Side-chain replacements in a minibinder against a PIN domain protein

The target is a PIN domain-containing protein from the TACK group.

Target sequence: MKRGEKMKKELAGNMVFDASVIVELLSATKRGKIVKEKLKSGELFAFTTELDITEALYILCRKIGFNNALTKINALKRSGYIEIFEISPLIETAALYKCSRAIALSDCFTLSLAKYLSSPALFAHKEEELLREMEKEPFDVEILFLDELV

Starting binder sequence: KDHKSTLEILEYMLESLKKRGDEGQALFFIRFIKFMKKKVGKMSVEELEEIIEVLKEIKKILKKYENPEFKELLKEIEEFLEEVEEVKKKR

This is the structural model for those sequences.
Amino acid sequence: MKRGEKMKKELAGNMVFDASVIVELLSATKRGKIVKEKLKSGELFAFTTELDITEALYILCRKIGFNNALTKINALKRSGYIEIFEISPLIETAALYKCSRAIALSDCFTLSLAKYLSSPALFAHKEEELLREMEKEPFDVEILFLDELV
Amino acid sequence: KDHKSTLEILEYMLESLKKRGDEGQALFFIRFIKFMKKKVGKMSVEELEEIIEVLKEIKKILKKYENPEFKELLKEIEEFLEEVEEVKKKR
């Protein structure tokens, strides 16, 4: 038993998407399809950073080519399902995370946005570096994993 | 808490609209307002008053610019404000 014994969380409400979740969504994986349904139903509201969009774009580019990847990203931008934040208001908090935590800079911006919006950060999978830092000292934002919610 | 997150998103809407948003943002914000309308009955009077204050500022900006891409958003905000007044009367 995992998080279900302490507090049950659902894929609902306001969430900041890491690039890995955006890749799942735009690749129409099993879990990505569930995310899409929650966005369409209006139960889930997604936010992300320009860095997360950049990361999703290059990951998709390597799989399906740049034009196809850019088409999918642009369709997402115009869909009304996600809101993309500029990174400049997030710099100071992201730097604080990077200063004290051994995680990627892009994840520091994802967590900075989560703190800015008082909303959970959603990652597709448990990443070893992130999990290690969570065990060392809890973050001041809620961190959720898609593969545990669905 | 969900209310704090809601207020921060509404403040973001306000700032974003000052910079002139796009169609995708308008659609996003319309969806968010409709979501909030479904939750009005569960909000306290204090929570509703904080939300109303921000929405009135957003309304002023939307009317000032008269941007056709945001006319539907303006309609949704006006309907929300009317619904909230009705809910407050019953409490």
């Amino acid at each position: 038993m995992k998080r279900g014994e302490k507090m049950k969380k659902e894929l609902a409400g306001n969430m900041v998407f890491d690039a890995s979740v955006i890749v799942e969504l735009l690749s129409a994986t099993k879990r990505g399809k569930i995310v899409k349904e929650k966005l369409k139903s209006g139960e889930l509201f997604a936010f992300t950073t320009e860095l997360d969009i950049t990361e999703a774009l290059y990951i998709l580019c390597r799989k399906i080519g740049f034009n196809n990847a850019l088409t999918k990203i642009n369709a997402l931008k115009r869909s009304g399902y996600i809101e993309i934040f500029e990174i400049s208001p997030l710099i100071e908090t992201a730097a604080l995370y990077k200063c004290s935590r051994a995680i990627a800079l892009s994840d520091c911006f994802t967590l900075s946005l989560a703190k800015y919006l008082s909303s959970p950060a959603l990652f597709a999978h448990k990443e070893e570096e992130l999990l290690r830092e969570m065990e060392k000292e809890p973050f001041d934002v809620e961190i959720l994993f898609l593969d545990e919610l669905v | 808490k969900d209310h704090k997150s809601t207020l921060e998103i509404l403040e973001y809407m306000l700032e974003s609209l000052k910079k002139r948003g796009d169609e995708g943002q308008a659609l996003f914000f319309i969806r968010f307002i409709k979501f909030m309308k479904k939750k009005v009955g569960k909000m306290s009077v204090e929570e509703l008053e904080e939300i109303i204050e921000v929405l009135k500022e957003i309304k002023k900006i939307l009317k000032k610019y008269e941007n056709p891409e945001f006319k539907e958003l303006l309609k949704e905000i006006e309907e929300f404000l009317e619904e909230v007044e009705e809910v407050k009367k019953k409490r």

Every structure and every change in binding described here is a computed prediction, not a measurement.

The first variant carries F32V. Binder Phe32, in helix 2, packs against Phe45 on a strand of the target. The replacement is predicted to make the binder less sticky toward the target. Valine still reaches Phe45, but probably covers less of its ring. The starting sequence remains the working design.

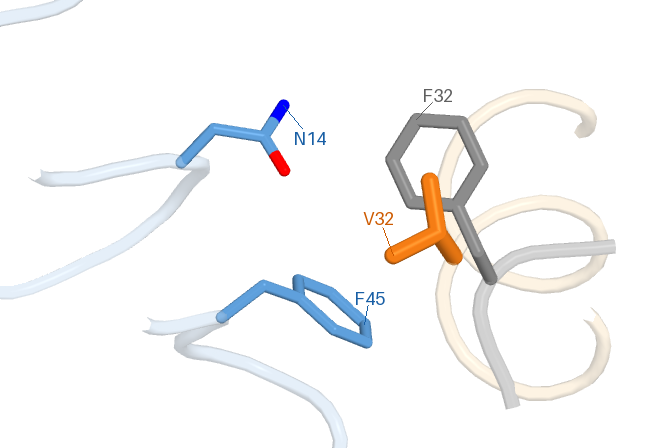
F32V beside target Asn14 and Phe45, with the old side chain gray, the new one orange and target residues blue. Only one of the repeated predictions is pictured each time, with dashes for its possible hydrogen bonds; the description keeps to bonds found in a majority of the models.

F32L puts leucine in place of the same ring opposite target Phe45. As a result, predicted affinity is lost, and Phe32 stays. Leucine keeps that contact, but binder Glu8 and Arg31 stop packing against target Leu117 and Phe45, respectively. Both aliphatic results suggest that hydrophobicity alone is not enough here.

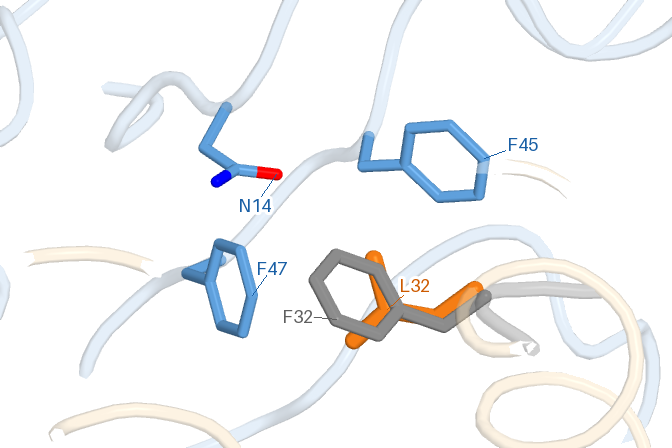
F32L with target Asn14, Phe45 and Phe47.

L27K+R31N+F32Y+N67E alters Phe32 and three other binder residues. Leu27 grazes target residues 78 to 80, and Asn67, in a loop, has no steady contact. Arg31 hydrogen-bonds to the backbone of target Leu39 and Gly80 and packs against Phe45 and Tyr81. Modelled binding is roughly preserved. Asn31 gives up arginine's hydrogen bonds, while Tyr32 keeps Phe45 and gains a hydrogen bond to target Asn14. Gains and losses may cancel, and the working design is unchanged.

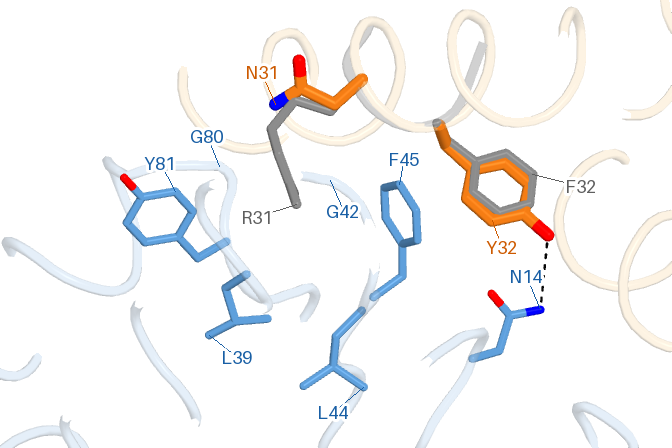
R31N and F32Y with target Asn14, Leu39, Gly42, Leu44, Phe45, Gly80 and Tyr81.

F32W exchanges the phenyl ring against target Phe45 for an indole. This renders the binder stickier in the prediction. Trp32 retains the packing and adds a hydrogen bond to target Asn14. A broad aromatic face bearing an NH donor plausibly suits a site where a ring lies beside an amide. The variant becomes the working design.

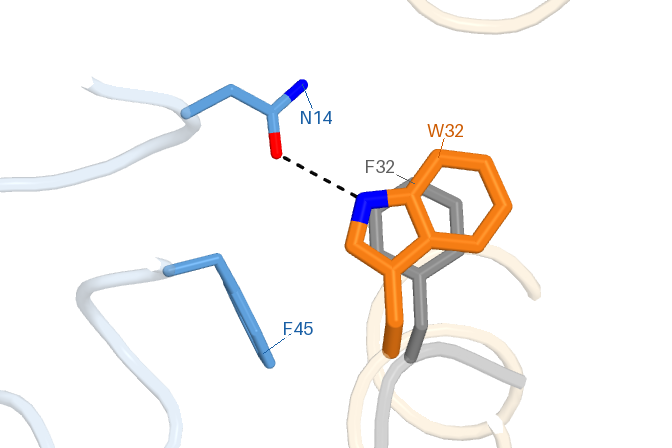
F32W with target Asn14 and Phe45.

K4F+I9W+Y12F+F35D mainly concerns helix 1. Binder Lys4 rests on target Ser118, Ile9 on Asn14 and Phe47, and Tyr12 on Phe85 and Glu83, to which it also hydrogen-bonds. Binder Phe35, in helix 2, lies against target Phe45. Much predicted affinity is lost, and the variant is set aside. No reliable bound arrangement emerges. Crowding at position 9, the missing hydroxyl at 12 and a charge facing Phe45 could each contribute.

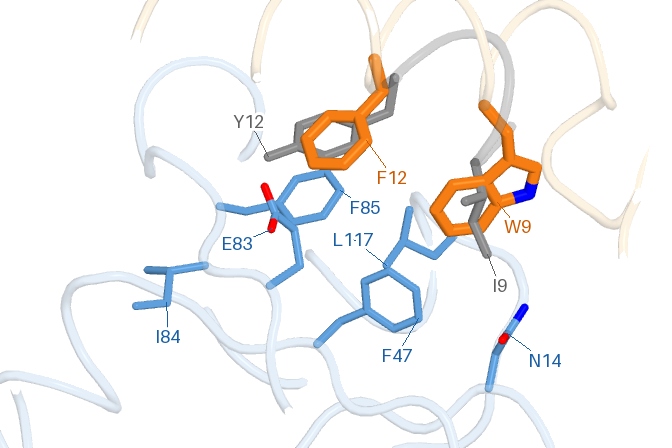
I9W and Y12F with target Asn14, Phe47, Glu83, Ile84, Phe85 and Leu117.

In Q25S+W32Y, the outgoing Gln25 packs against and hydrogen-bonds to target Glu83, and Trp32 spans target Asn14 and Phe45. Computed binding is diminished, so neither replacement is kept. Ser25 retains the hydrogen bond but loses the packing, while Tyr32 still engages both partners. Both side chains are smaller and may bury less surface.

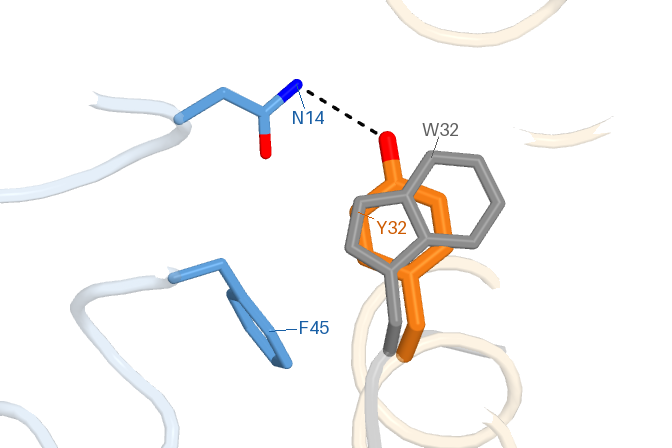
W32Y with target Asn14 and Phe45.

K4E+W32Y pairs the same exchange at Trp32 with a charge reversal at Lys4, which rests on target Ser118. The pair makes the modelled binder less sticky and is dropped. Tyr32 additionally reaches target Phe47, but Glu4 finds no steady partner. Binder Glu8 loses its hydrogen bond to the Ser118 backbone, and Ile9 its packing on target Asn14. Helix 1 may sit less snugly, though either replacement could be responsible.

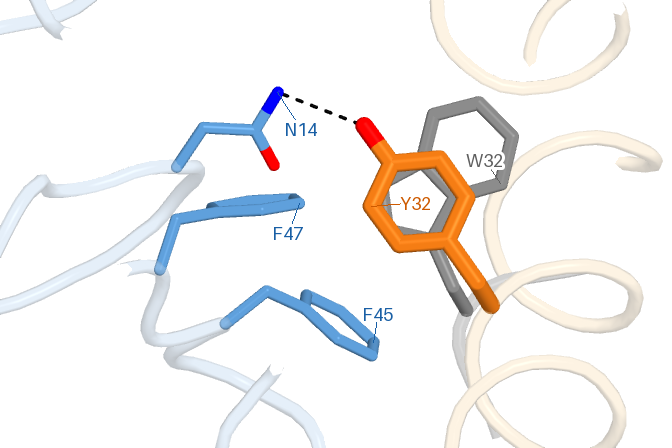
W32Y with target Asn14, Phe45 and Phe47.

F28Y+R31H changes the middle of helix 2. Binder Phe28 nestles among target Phe45, Phe47, Gly80, Tyr81, Ile82 and Glu83, while Arg31 bonds to the Gly80 backbone and lies against Tyr81. Predicted affinity falls steeply, and the working design stands. The variant has no dependable placement on the target. Since Arg31 was replaced earlier without a net loss, suspicion falls on burying a hydroxyl at position 28, though this is not tested alone.

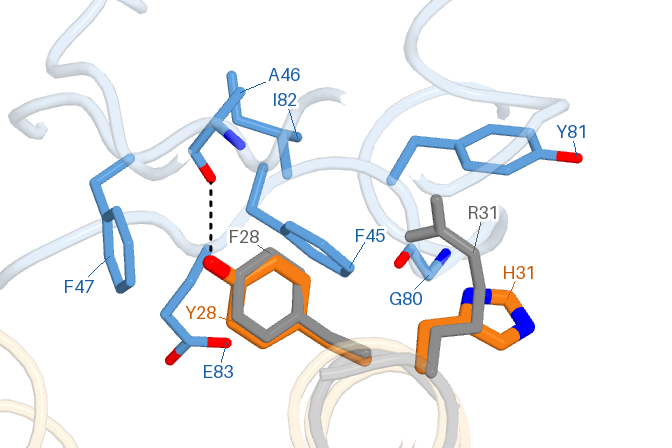
F28Y and R31H with target Phe45, Ala46, Phe47, Gly80, Tyr81, Ile82 and Glu83.

Y12V+F28H replaces Phe28 in that pocket together with Tyr12, the partner of target Glu83 and Phe85. Binding is predicted to be greatly diminished, and both original residues stay. The complex cannot be modelled with confidence. Histidine is probably too polar for the pocket, and valine offers neither tyrosine's reach nor its hydroxyl.

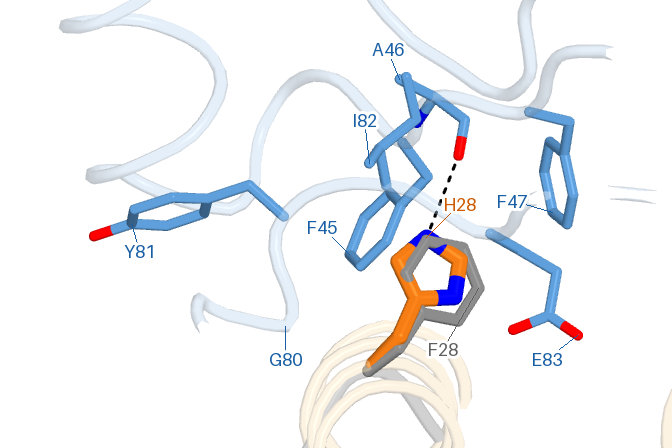
F28H with target Phe45, Ala46, Phe47, Gly80, Tyr81, Ile82 and Glu83.

S5K+F35L involves both helices. Binder Ser5 hydrogen-bonds to target Asn14, Ser119 and the Leu117 backbone and packs against Ser118, while Phe35 touches target Phe45. The variant is far less sticky in the model and is not kept. Leu35 still meets Phe45, but Lys5 engages only Ser118, and binder Lys4 and Glu8 lose their hold on target Ser118 and Leu117. A long side chain likely cannot fit the polar niche that serine fills.

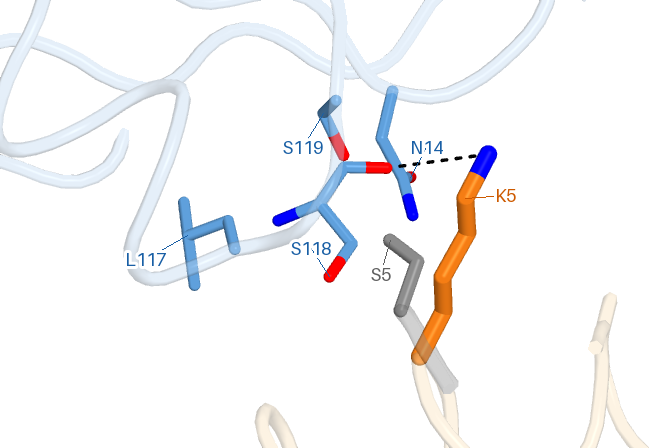
S5K with target Asn14, Leu117, Ser118 and Ser119.

D2E+K4E+G24D+F35Y follows. Binder Asp2, in a loop, has no steady partner, and Lys4 rests on target Ser118. Gly24 only brushes target Lys77, Arg78 and Gly80, and Phe35 lies against Phe45. Predicted affinity is gained, and all four replacements enter the working design. Asp24 now packs against Lys77 and Arg78, whose positive charges may welcome a carboxylate, although no salt bridge is seen. Tyr35 keeps Phe45, Glu4 only skims Ser118, and Glu2 stays free. The salt bridge from binder Lys19 to target Glu86 disappears. No single replacement can be credited.

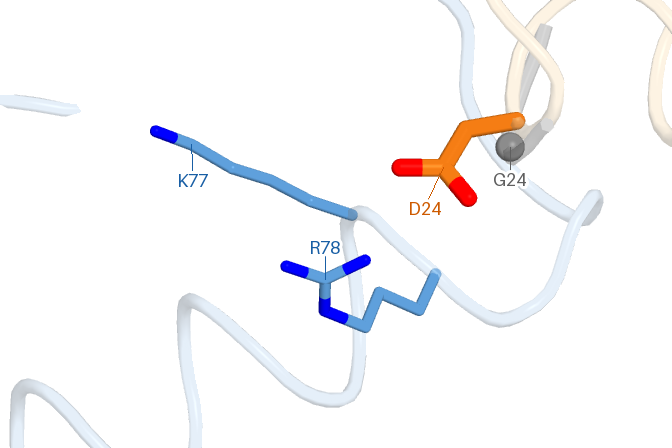
G24D with target Lys77 and Arg78.

T6E+L27K replaces Thr6, which has no steady target contact, and Leu27, which grazes target Arg78 and Gly80. Modelled binding is enhanced, and both are carried forward. Lys27 hydrogen-bonds to the Arg78 backbone, Glu6 lightly touches target Asn14, and binder Glu4 now packs against and hydrogen-bonds to target Ser118. Lysine's amine may suit an exposed carbonyl at the end of a target helix. It made no such bond in its earlier variant, however, and the gain belongs to the pair.

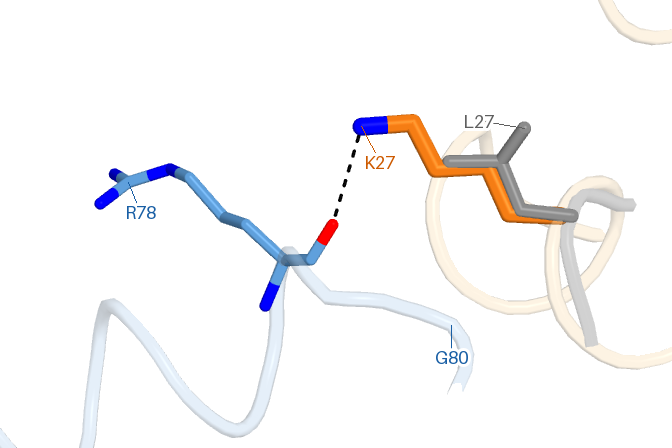
L27K with target Arg78 and Gly80.

W32Y alone now replaces the indole that bonds to target Asn14 and packs against Phe45. It renders the binder less sticky by prediction, so Trp32 stays. Tyrosine keeps both interactions and also packs against Asn14, so the contacts do not explain the loss. The larger indole may simply fit better. This result also suggests that W32Y contributed to the losses in both earlier pairs containing it.

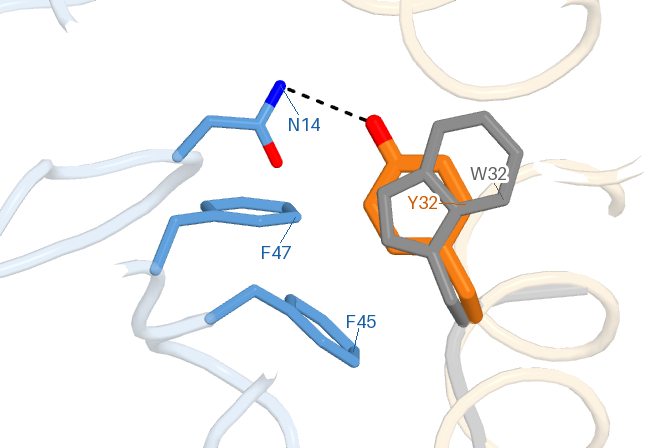
W32Y with target Asn14, Phe45 and Phe47.

Q25Y+F28R+R31V+Y35W remakes the binding face of helix 2. Binder Gln25 bonds to target Glu83, Phe28 fills the pocket by Phe45 and Phe47, Arg31 bonds to the Leu39 and Gly80 backbones, and Tyr35 lies against Phe45. A large share of predicted affinity is lost, and the variant is discarded. Its position on the target is uncertain. A charge in the largely nonpolar pocket is a plausible cause, among several.

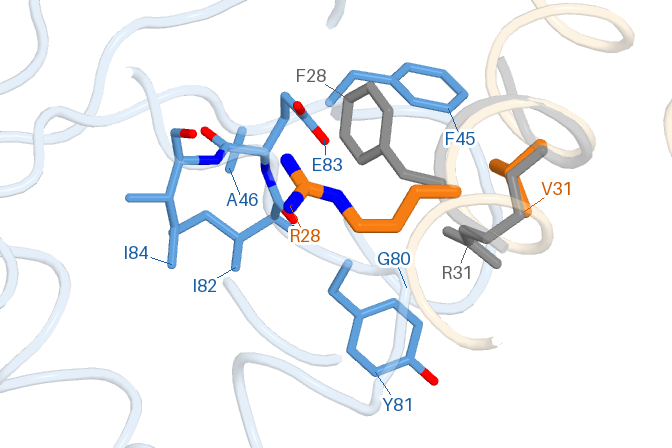
F28R and R31V, laid onto the earlier design's pose, with target Phe45, Ala46, Gly80, Tyr81, Ile82, Glu83 and Ile84.

S5H+E8W+Q25E+R31A replaces Ser5 in its niche by target Asn14 and Ser119, and Glu8, which skims target residues 116 to 118. It also replaces Gln25 and Arg31, which bond to target Glu83 and to the Leu39 and Gly80 backbones, respectively. Computed binding is sharply diminished, and the working design is retained. No trustworthy complex results. His5 may crowd the niche, Glu25 may repel Glu83, and alanine lacks arginine's hydrogen-bond donors.

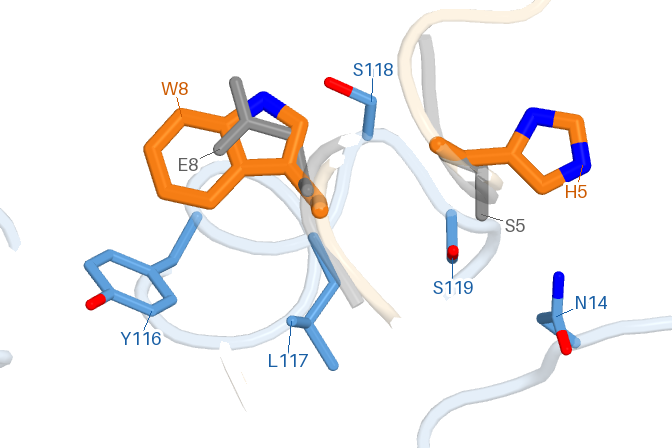
S5H and E8W, laid onto the earlier design's pose, with target Asn14, Tyr116, Leu117, Ser118 and Ser119.

The best design overall carries D2E+K4E+T6E+G24D+L27K+F32W+F35Y. It is predicted to bind far better than the starting design, with a confidently modelled interface.

Final binder sequence: KEHESELEILEYMLESLKKRGDEDQAKFFIRWIKYMKKKVGKMSVEELEEIIEVLKEIKKILKKYENPEFKELLKEIEEFLEEVEEVKKKR

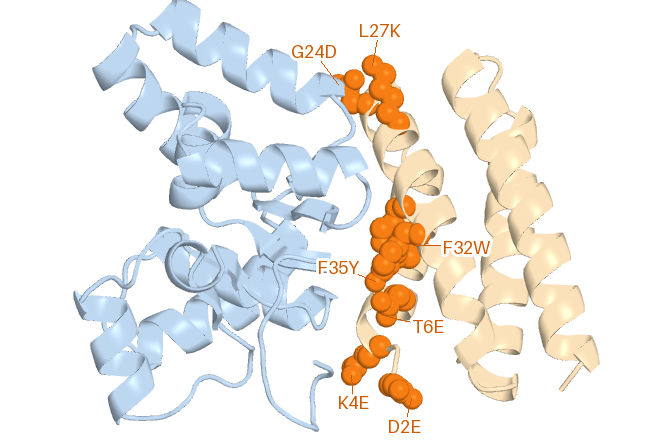
The final complex, with the target pale blue, the binder pale orange and side chains that differ from the start as orange spheres.

The predictions favor a binder that covers target Phe45 and Phe47 with aromatic side chains: phenylalanine at binder position 28, tryptophan at 32 and tyrosine or phenylalanine at 35, supported by Ile9. The preference for Trp32 rests on single replacements and is the best supported. Around this core, the favored design keeps a small hydrogen-bonding serine at 5 and offers Tyr12 and Gln25 to target Glu83. Binder Lys27 and Arg31 reach the target's backbone, Asp24 lies beside target Lys77 and Arg78, and Glu4 meets target Ser118.

The predictions disfavor aliphatic residues at 32, and tyrosine there in place of tryptophan. They also argue against a more polar or charged residue at 28 and bulk at 5, although those warnings come only from variants with several replacements.